# A minibinder for a Collinsella multidrug-efflux regulator

The target was multidrug-efflux transporter 1 regulator, from Collinsella.

Target sequence: MTDSPTEHTEGLLRIGEVARLFNLSVGTLRHYEQMGLLDPAHIDPASGYRYYGSRQLSTLNTISHLRVLNLPLAQIREFVTTRDVDLMQRQLAQQQELIERKRRELERVSRKIDNRLALLHDALNTELDTICTIDAPELRCAVLRERVNPTDAYALEWQIRQLQKGQHETFVFLGNLGVGISAERLAAGDFDGYDEVFLLLDDTDEYLGDVETRPAARCLTISFRGTHGQAAPRYEQLLSYMREHGLTPAGPSREIALIDDIISDDPATYVTQITVPVTVLD

Starting minibinder: GADSIDDLTSAEFKKFSRDLKKFLIKYEGVDPDDVDDLVQDLIDDFKDDPDLFREEAELLDDLFN

Backbone model:
């Protein structure tokens, strides 16, 4: 009688028993064999049955621990075959760096979602056509200073694309883009077109280009039904209010479409907000 | 149900093979170019050892149902 599994396999486990013990599929164990990560202790030449000993179970336990740390199987194989502590230190340091980069990316995305939810909440709950006084915090923004006419949709879209050009794909612009009119033109009652297109940035944004800081300021704000094309009467309301209360524009306006065609296919739901920093008129 | 891979209908065999392939690619990261050879090796193992088949089939059913 040729060699039997019992004679050469005393104290060894068959592949099915190892799979049950580690809660793995047999397919997983055969894949580890195929890539040279885990070789059986014995393969019966007649049946092809795979058998595993204590050395293989120890290796499999090591593989399991390193997989919890999200190391790629190729890196695990490199460590298991060399048992080089310096290699393991380098692999873990690289994984730590990758995890840290991913953590920062997720924090950025989470903050963008929070900002978007706040903008939608404000748009849905704000009293329209009512002037409010707010204290705006310090702002960081990217600005493209070019005159744009909002009735020329292609011109505005071109300017927005210039601000977005070359940025990371995870950089979310929704609800953070707007147009502005300079303080000088506001004071002169000139609302024909805009002096700038801007993108508001939070502290975690790494914008590729020039970034401006605008100081914390007392601002007037008004929200209204419509788009940029209906903004001029609201600028007139804001200026009248400023004259009545001894105020003057202290910087460019910030005009942002809070609800527009990105969110809704019904123009009757559109909401636009104008914010103007102000100071006391001497 | 089936006690052996040889007891599967054609439809049951196709489902089992698809689920096994999907598991190996998605959960174990097996290269799609290499997965068919591995699946065939496993099918041969399951023909020779019905207990292995039943356990793998149960695991795949739990995973995909």
């Amino acid at each position: 009688m040729t060699d039997s599994p019992t004679e050469h396999t005393e104290g060894l486990l068959r592949i099915g028993e190892v799979a049950r013990l580690f809660n793995l599929s047999v397919g997983t164990l055969r894949h580890y064999e195929q890539m040279g990560l885990l070789d059986p202790a014995h393969i019966d030449p007649a049946s092809g049955y795979r058998y595993y000993g204590s050395r293989q179970l120890s290796t499999l336990n090591t593989i399991s621990h390193l997989r919890v740390l999200n190391l790629p199987l190729a890196q695990i194989r490199e460590f298991v075959t060399t048992r080089d502590v310096d290699l393991m230190q380098r692999q873990l340091a690289q994984q730590q760096e990758l995890i840290e980069r991913k953590r920062r990316e997720l924090e950025r995305v989470s903050r963008k979602i929070d900002n978007r939810l706040a903008l939608l909440h404000d748009a849905l709950n704000t009293e329209l056509d009512t002037i409010c006084t707010i204290d705006a915090p310090e702002l960081r923004c990217a600005v493209l200073r070019e005159r744009v006419n909002p009735t020329d949709a292609y011109a505005l879209e071109w300017q927005i694309r210039q601000l977005q050009k070359g940025q990371h794909e995870t950089f979310v612009f929704l609800g953070n883009l707007g147009v502005g009119i300079s303080a000088e033109r506001l004071a002169a009652g000139d609302f024909d077109g805009y002096d700038e297109v801007f993108l508001l940035l939070d502290d975690t944004d790494e914008y590729l280009g020039d970034v401006e800081t605008r100081p914390a300021a007392r601002c007037l704000t008004i929200s209204f039904r419509g788009t940029h094309g209906q903004a001029a009467p609201r600028y007139e309301q804001l200026l009248s209010y400023m004259r009545e209360h001894g105020l003057t524009p202290a910087g460019p306006s910030r005009e942002i479409a809070l609800i527009d065609d990105i969110i809704s296919d019904d123009p009757a739901t559109y909401v636009t907000q104008i914010t103007v920093p102000v100071t006391v008129l001497d | 149900g089936a006690d052996s891979i040889d007891d599967l209908t054609s439809a049951e065999f196709k489902k089992f093979s698809r689920d096994l392939k999907k598991f190996l690619i998605k959960y174990e990261g097996v290269d799609p170019d290499d997965v068919d050879d591995l699946v065939q090796d496993l099918i041969d193992d399951f023909k020779d050892d019905p207990d292995l088949f039943r356990e793998e089939a149960e695991l795949l059913d739990d995973l995909f149902n």

All structures here were computer models, and every effect on binding was predicted from them rather than measured.

## 1. L59→F

The first mutant changed L59, which sat in the binder's third helix and rested against the target's S25. In this binder, L59→F was predicted to boost binding.

The phenylalanine kept S25 and also reached the target's L24, while the binder's L52 picked up a contact with the target's V26. The broad ring probably covered more of this target loop than leucine could. The mutant became the incumbent, the best design so far and the base for further mutations.

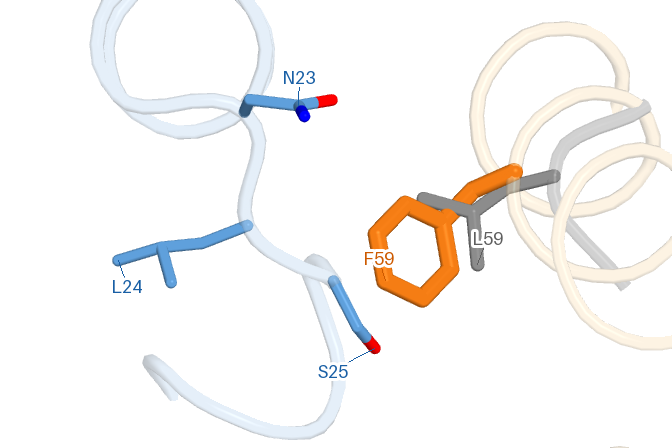
L59→F near the target's N23, L24 and S25, with the old side chain in gray, the new one in orange and target residues in blue. In every panel, a dashed line is a polar contact in that particular model; the discussion ignores those that don't recur across predictions.

## 2. F23→H

F23, in the binder's first helix, also lay against the target's S25. Where F23→H was made, predicted affinity was essentially preserved.

Histidine held on to S25 and added a hydrogen bond to the target's T28. A new hydrogen bond must repay the cost of stripping water from both partners, which may explain why this one brought no clear gain. F23 stayed.

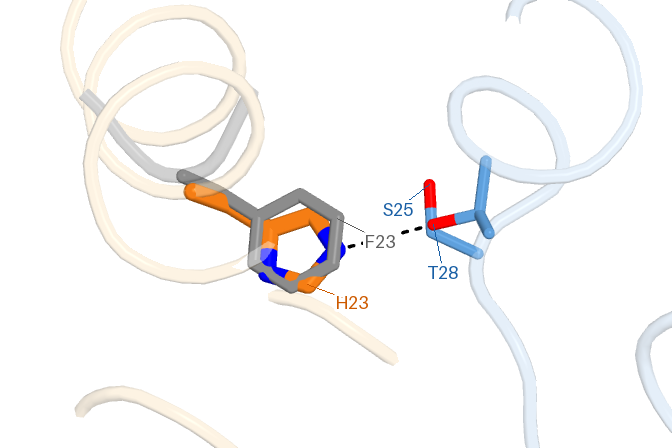
F23→H beside the target's S25 and T28.

## 3. L24→R

The binder's own L24, in the first helix, sat against the target's G27. Once L24→R was introduced, the modelled interaction weakened sharply.

The mutant had no reliable docked structure, so its contacts were unknown. Glycine leaves a patch of helix backbone exposed, and leucine plausibly made a snug cover where a long, charged arginine could not. The mutation was dropped.

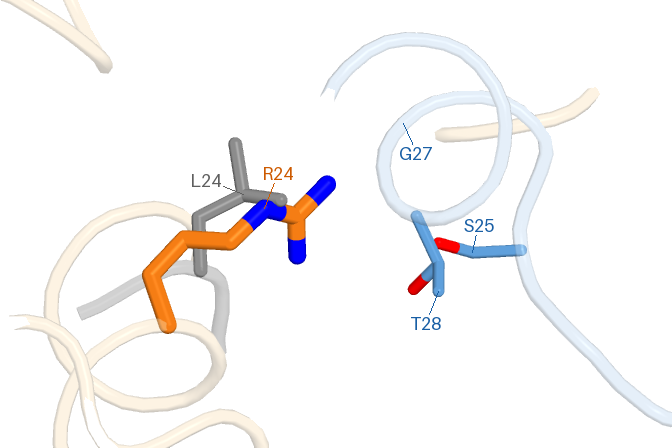
L24→R with the target's S25, G27 and T28.

## 4. D41→S

D41, in the binder's second helix, only grazed the target's R30. In the computational screen, D41→S was predicted to leave binding about the same.

Serine formed a hydrogen bond to R30, perhaps just making up for the loss of a negative charge near that arginine. The incumbent was unchanged.

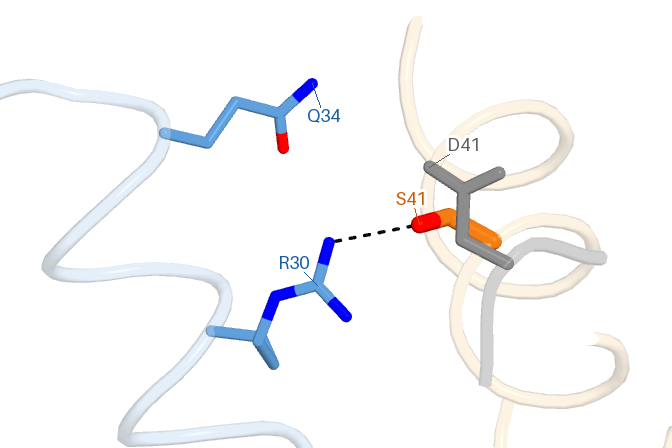
D41→S near the target's R30 and Q34.

## 5. L38→F + E55→A

L38, in the binder's second helix, leaned on the target's R30 and H31. E55, in the third, lay along the target's R20 and formed a salt bridge with it. Together, these mutations raised the computed affinity.

F38 kept leucine's partners and extended to the target's Q34; an aromatic face generally suits flat arginine and histidine side chains. A55 still touched R20, and the binder's E58 took over the salt bridge. Elsewhere, F59 gained the target's N23, while L42 lost the target's V26. Neither mutation was tested alone, so the credit could not be divided. Both entered the incumbent.

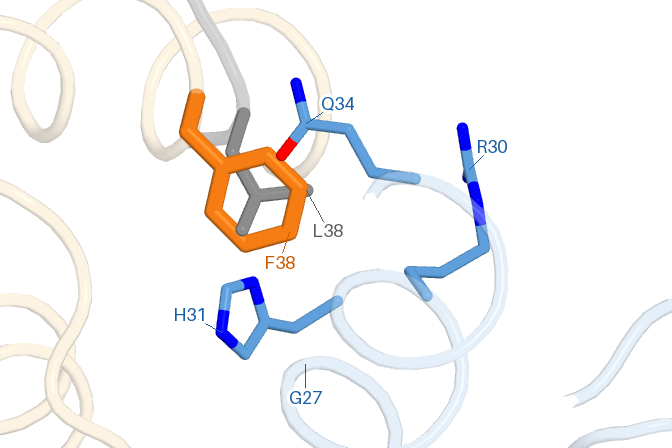
L38→F with the target's G27, R30, H31 and Q34.

## 6. K26→E

K26, in the binder's first helix, had no lasting contact with the target. Carrying K26→E, the binder was expected to attach about as firmly as before.

Glutamate found no partner either, which probably explained why reversing the charge mattered so little. The salt bridge from the binder's E58 to the target's R20 disappeared, suggesting that it was dispensable. K26 was retained.

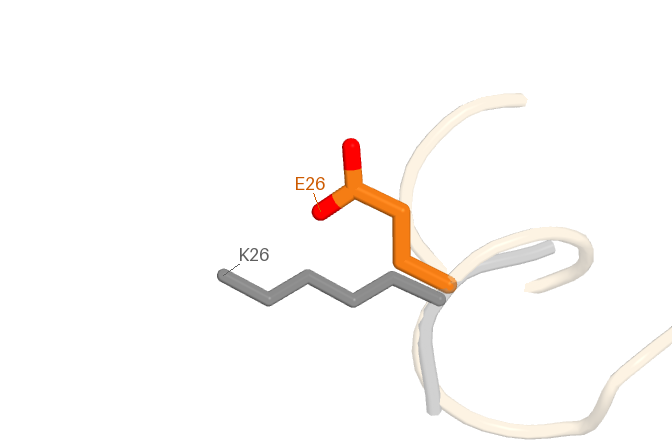
K26→E, with no target residue close enough to be drawn.

## 7. E28→W

E28, in the binder's first helix, nestled against the target's T28, hydrogen-bonded to it and formed a salt bridge with the target's R67. In this binder, E28→W greatly reduced predicted binding.

No trustworthy complex emerged. Tryptophan could not replace the negative charge facing R67, and its bulk may have crowded the site as well. The incumbent kept E28.

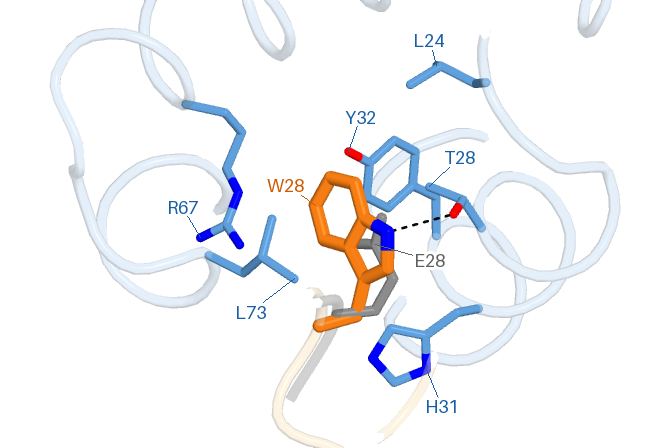
E28→W among the target's L24, T28, H31, Y32, R67 and L73.

## 8. Y27→L + E56→D

The binder's Y27, in the first helix, made a backbone hydrogen bond to the target's R67. E56, in the third, lay against the target's S25 and V26, hydrogen-bonding to S25 and to the backbone of V26 and G27. Where both mutations were made, predicted affinity fell steeply.

L27 preserved the backbone bond. D56 kept most of glutamate's contacts but lost the bond to G27, and the E58 bridge to the target's R20 also went. V26 and G27 begin a target helix, where free backbone NH groups welcome a carboxylate, and aspartate may have been too short to cap it fully. Losing the tyrosine ring could also have contributed. Neither mutation was kept.

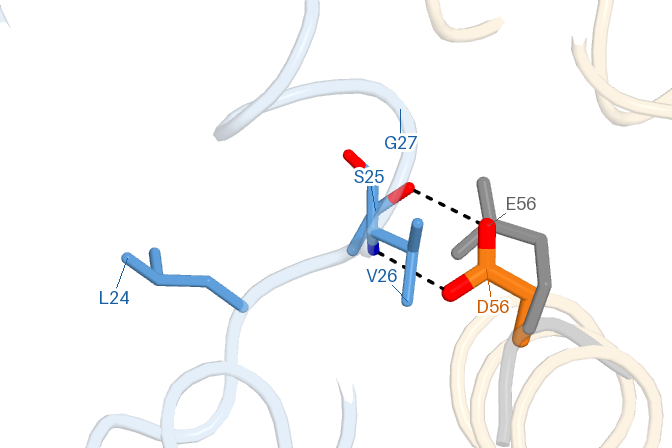
E56→D beside the target's L24, S25, V26 and G27.

## 9. F38→Y + E56→K

The binder's F38 covered the target's R30, H31 and Q34, while E56 capped the target helix beginning at V26. Once this pair of mutations was introduced, the computed interaction became far weaker.

The mutant could not be placed on the target with confidence. Lysine was the likelier culprit on chemical grounds, since it offered a positive charge to backbone groups that prefer a negative one. Tyrosine's extra hydroxyl was never tested separately, however. The incumbent stood.

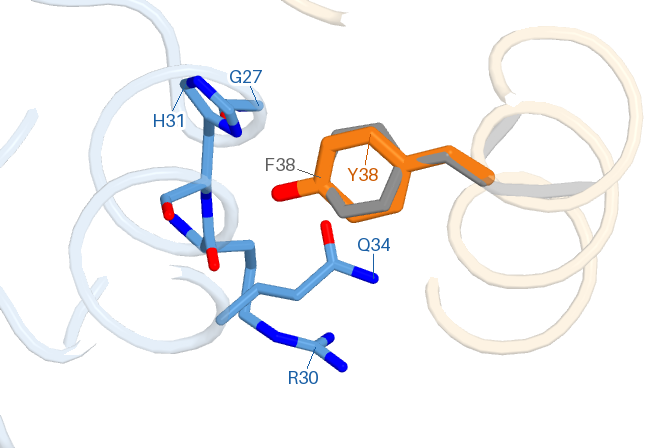
F38→Y, with the variant laid onto the earlier design's pose, near the target's G27, R30, H31 and Q34.

## 10. E28→L + A55→R

The binder's E28 had polar links to the target's T28 and R67, and A55 rested on the target's R20. In the screen, E28→L + A55→R was predicted to weaken binding severely.

L28 touched the target's T28 and H31 and made a backbone hydrogen bond to H31, but glutamate's polar links were gone. The binder's F23, L24 and Y27 lost their contacts too, as though the first helix had shifted. R55 merely brushed the target's A19 and R20, bringing like charges close. Either mutation could have hurt, although the result echoed E28→W. Both were discarded.

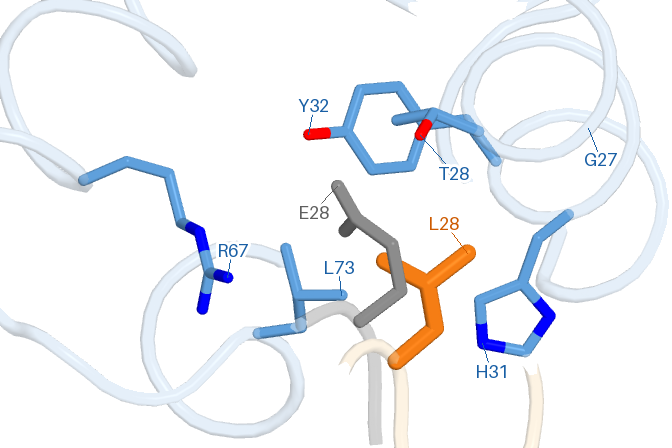
E28→L among the target's G27, T28, H31, Y32, R67 and L73.

## 11. R54→N

R54, in the binder's third helix, made only glancing contact with the target's R20. This mutation kept the modelled affinity roughly unchanged.

Asparagine was just as peripheral. The position seemed too loosely engaged for the removal of a positive charge near R20 to matter, and R54 remained.

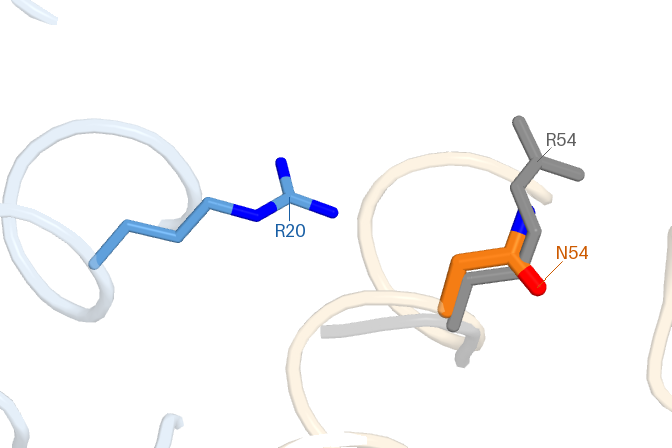
R54→N near the target's R20.

## 12. F38→D

The binder's F38 spread across the target's R30, H31 and Q34. Carrying F38→D, the binder was expected to attach much less firmly.

There was no dependable bound structure to inspect. An acid beside R30 might look attractive, but leucine and phenylalanine had both supplied a sizeable nonpolar surface, which a small, strongly hydrated aspartate presumably could not replace. F38 stayed.

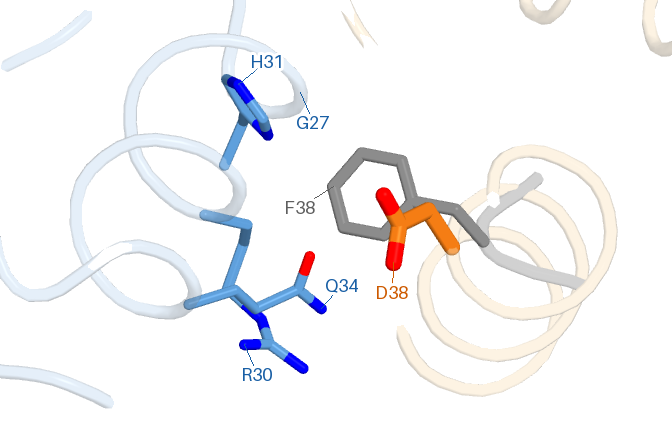
F38→D with the target's G27, R30, H31 and Q34.

## 13. E56→H

This mutant changed only the binder's E56, the hydrogen-bonding partner of the target's S25 and the V26 and G27 backbone. In this binder, E56→H was predicted to reduce binding drastically.

The model gave no convincing placement. With no accompanying mutation, the loss could be assigned to position 56. Together with the aspartate and lysine mutants, it suggested that the site needed both glutamate's charge and its reach. The incumbent kept E56.

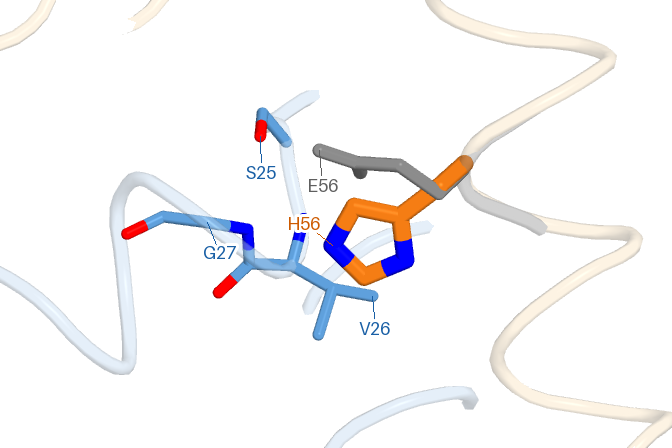
E56→H, with the variant laid onto the earlier design's pose, beside the target's S25, V26 and G27.

## 14. L52→A

L52, early in the binder's third helix, pressed against the target's I15 and V26. Where L52→A was made, predicted affinity climbed.

Alanine only skimmed the target's I15, G16 and V26, so its own contacts did not explain the gain. However, the binder's A55 now reached G16, and D48 regained a backbone hydrogen bond to the target's Y49 that the starting design had made. The smaller side chain may have let this part of the binder settle closer. The mutant became the incumbent.

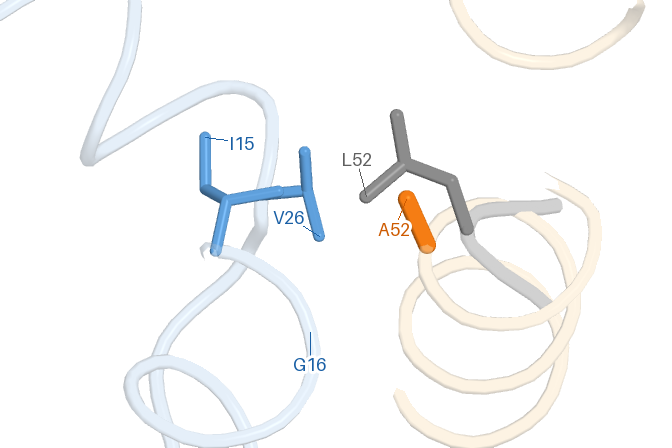
L52→A near the target's I15, G16 and V26.

## 15. D45→E

D45, in the binder's second helix, formed a salt bridge with the target's R30. Once D45→E was introduced, the computed interaction persisted almost unaltered.

Glutamate made the same bridge, probably because the flexible arginine could accommodate an acid of either length. D45 was retained.

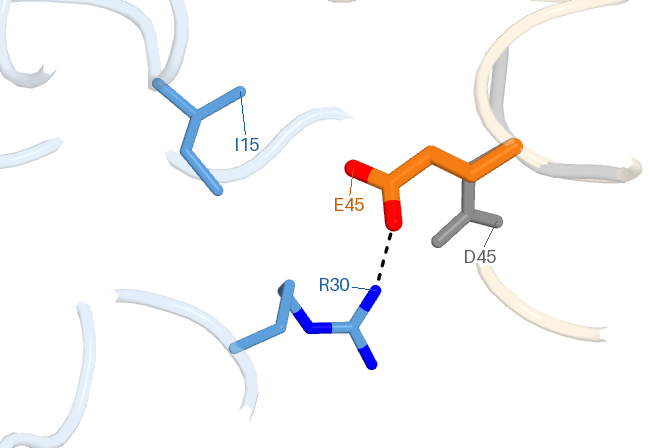
D45→E with the target's I15 and R30.

## 16. F59→A

The binder's F59 lay across the target's N23, L24 and S25. In the screen, F59→A was predicted to weaken binding dramatically.

Alanine reached only S25. Phenylalanine had already outperformed leucine here, so the results together suggested that this position rewarded broad coverage of the loop. The mutation was rejected.

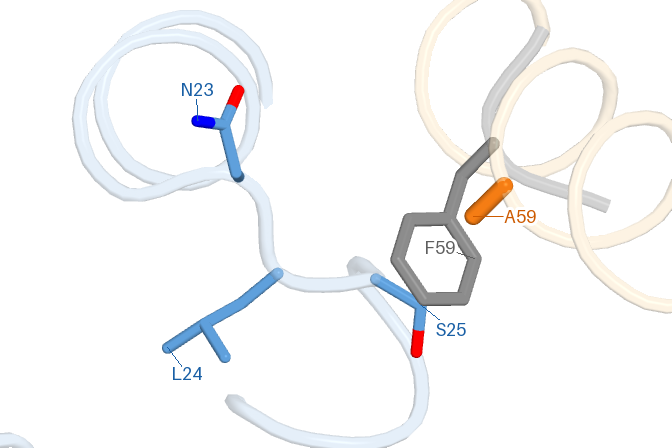
F59→A beside the target's N23, L24 and S25.

## What this target wants from a binder

The best design overall was mutant 14, which carried L38→F + L52→A + E55→A + L59→F. Its interface was modelled with confidence, and it was predicted to bind far better than the starting design.

Final minibinder: GADSIDDLTSAEFKKFSRDLKKFLIKYEGVDPDDVDDFVQDLIDDFKDDPDAFRAEAEFLDDLFN

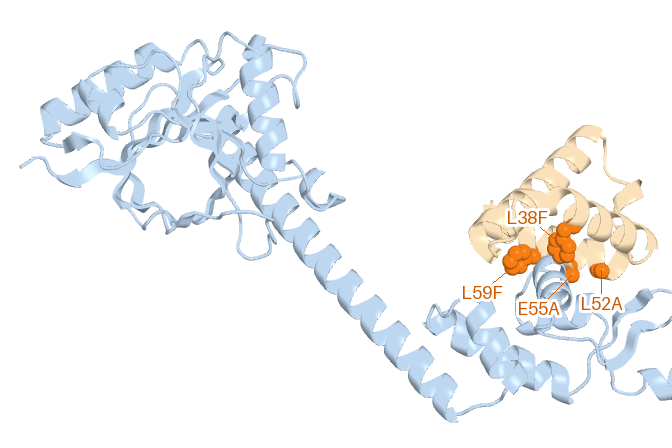
The final complex, with the target in pale blue, the binder in pale orange and the side chains that differ from the start as orange spheres.

The predictions favored a binder built around the target's stretch from N23 to Q34, anchored by glutamates. The binder's E56 capped the helix at the target's V26 and G27, and E28 engaged the target's T28 and R67. Every mutant that replaced either was predicted to bind far worse, though some carried a second mutation.

Around these anchors, the models favored nonpolar cover: phenylalanine at binder position 59 over the N23–S25 loop, leucine at 24 against G27, and a large hydrophobic residue at 38 over R30 and H31. Near the target's I15 and G16, they preferred alanine to leucine at binder position 52. Alanine also fitted at 55, though it was only introduced alongside F38. Either acid served at 45 opposite the target's R30, and positions 23, 26, 41 and 54 tolerated the substitutions tried.

The changes to avoid, by these predictions, were replacing either anchoring glutamate, putting arginine at 24 or aspartate at 38, and shrinking 59 to alanine.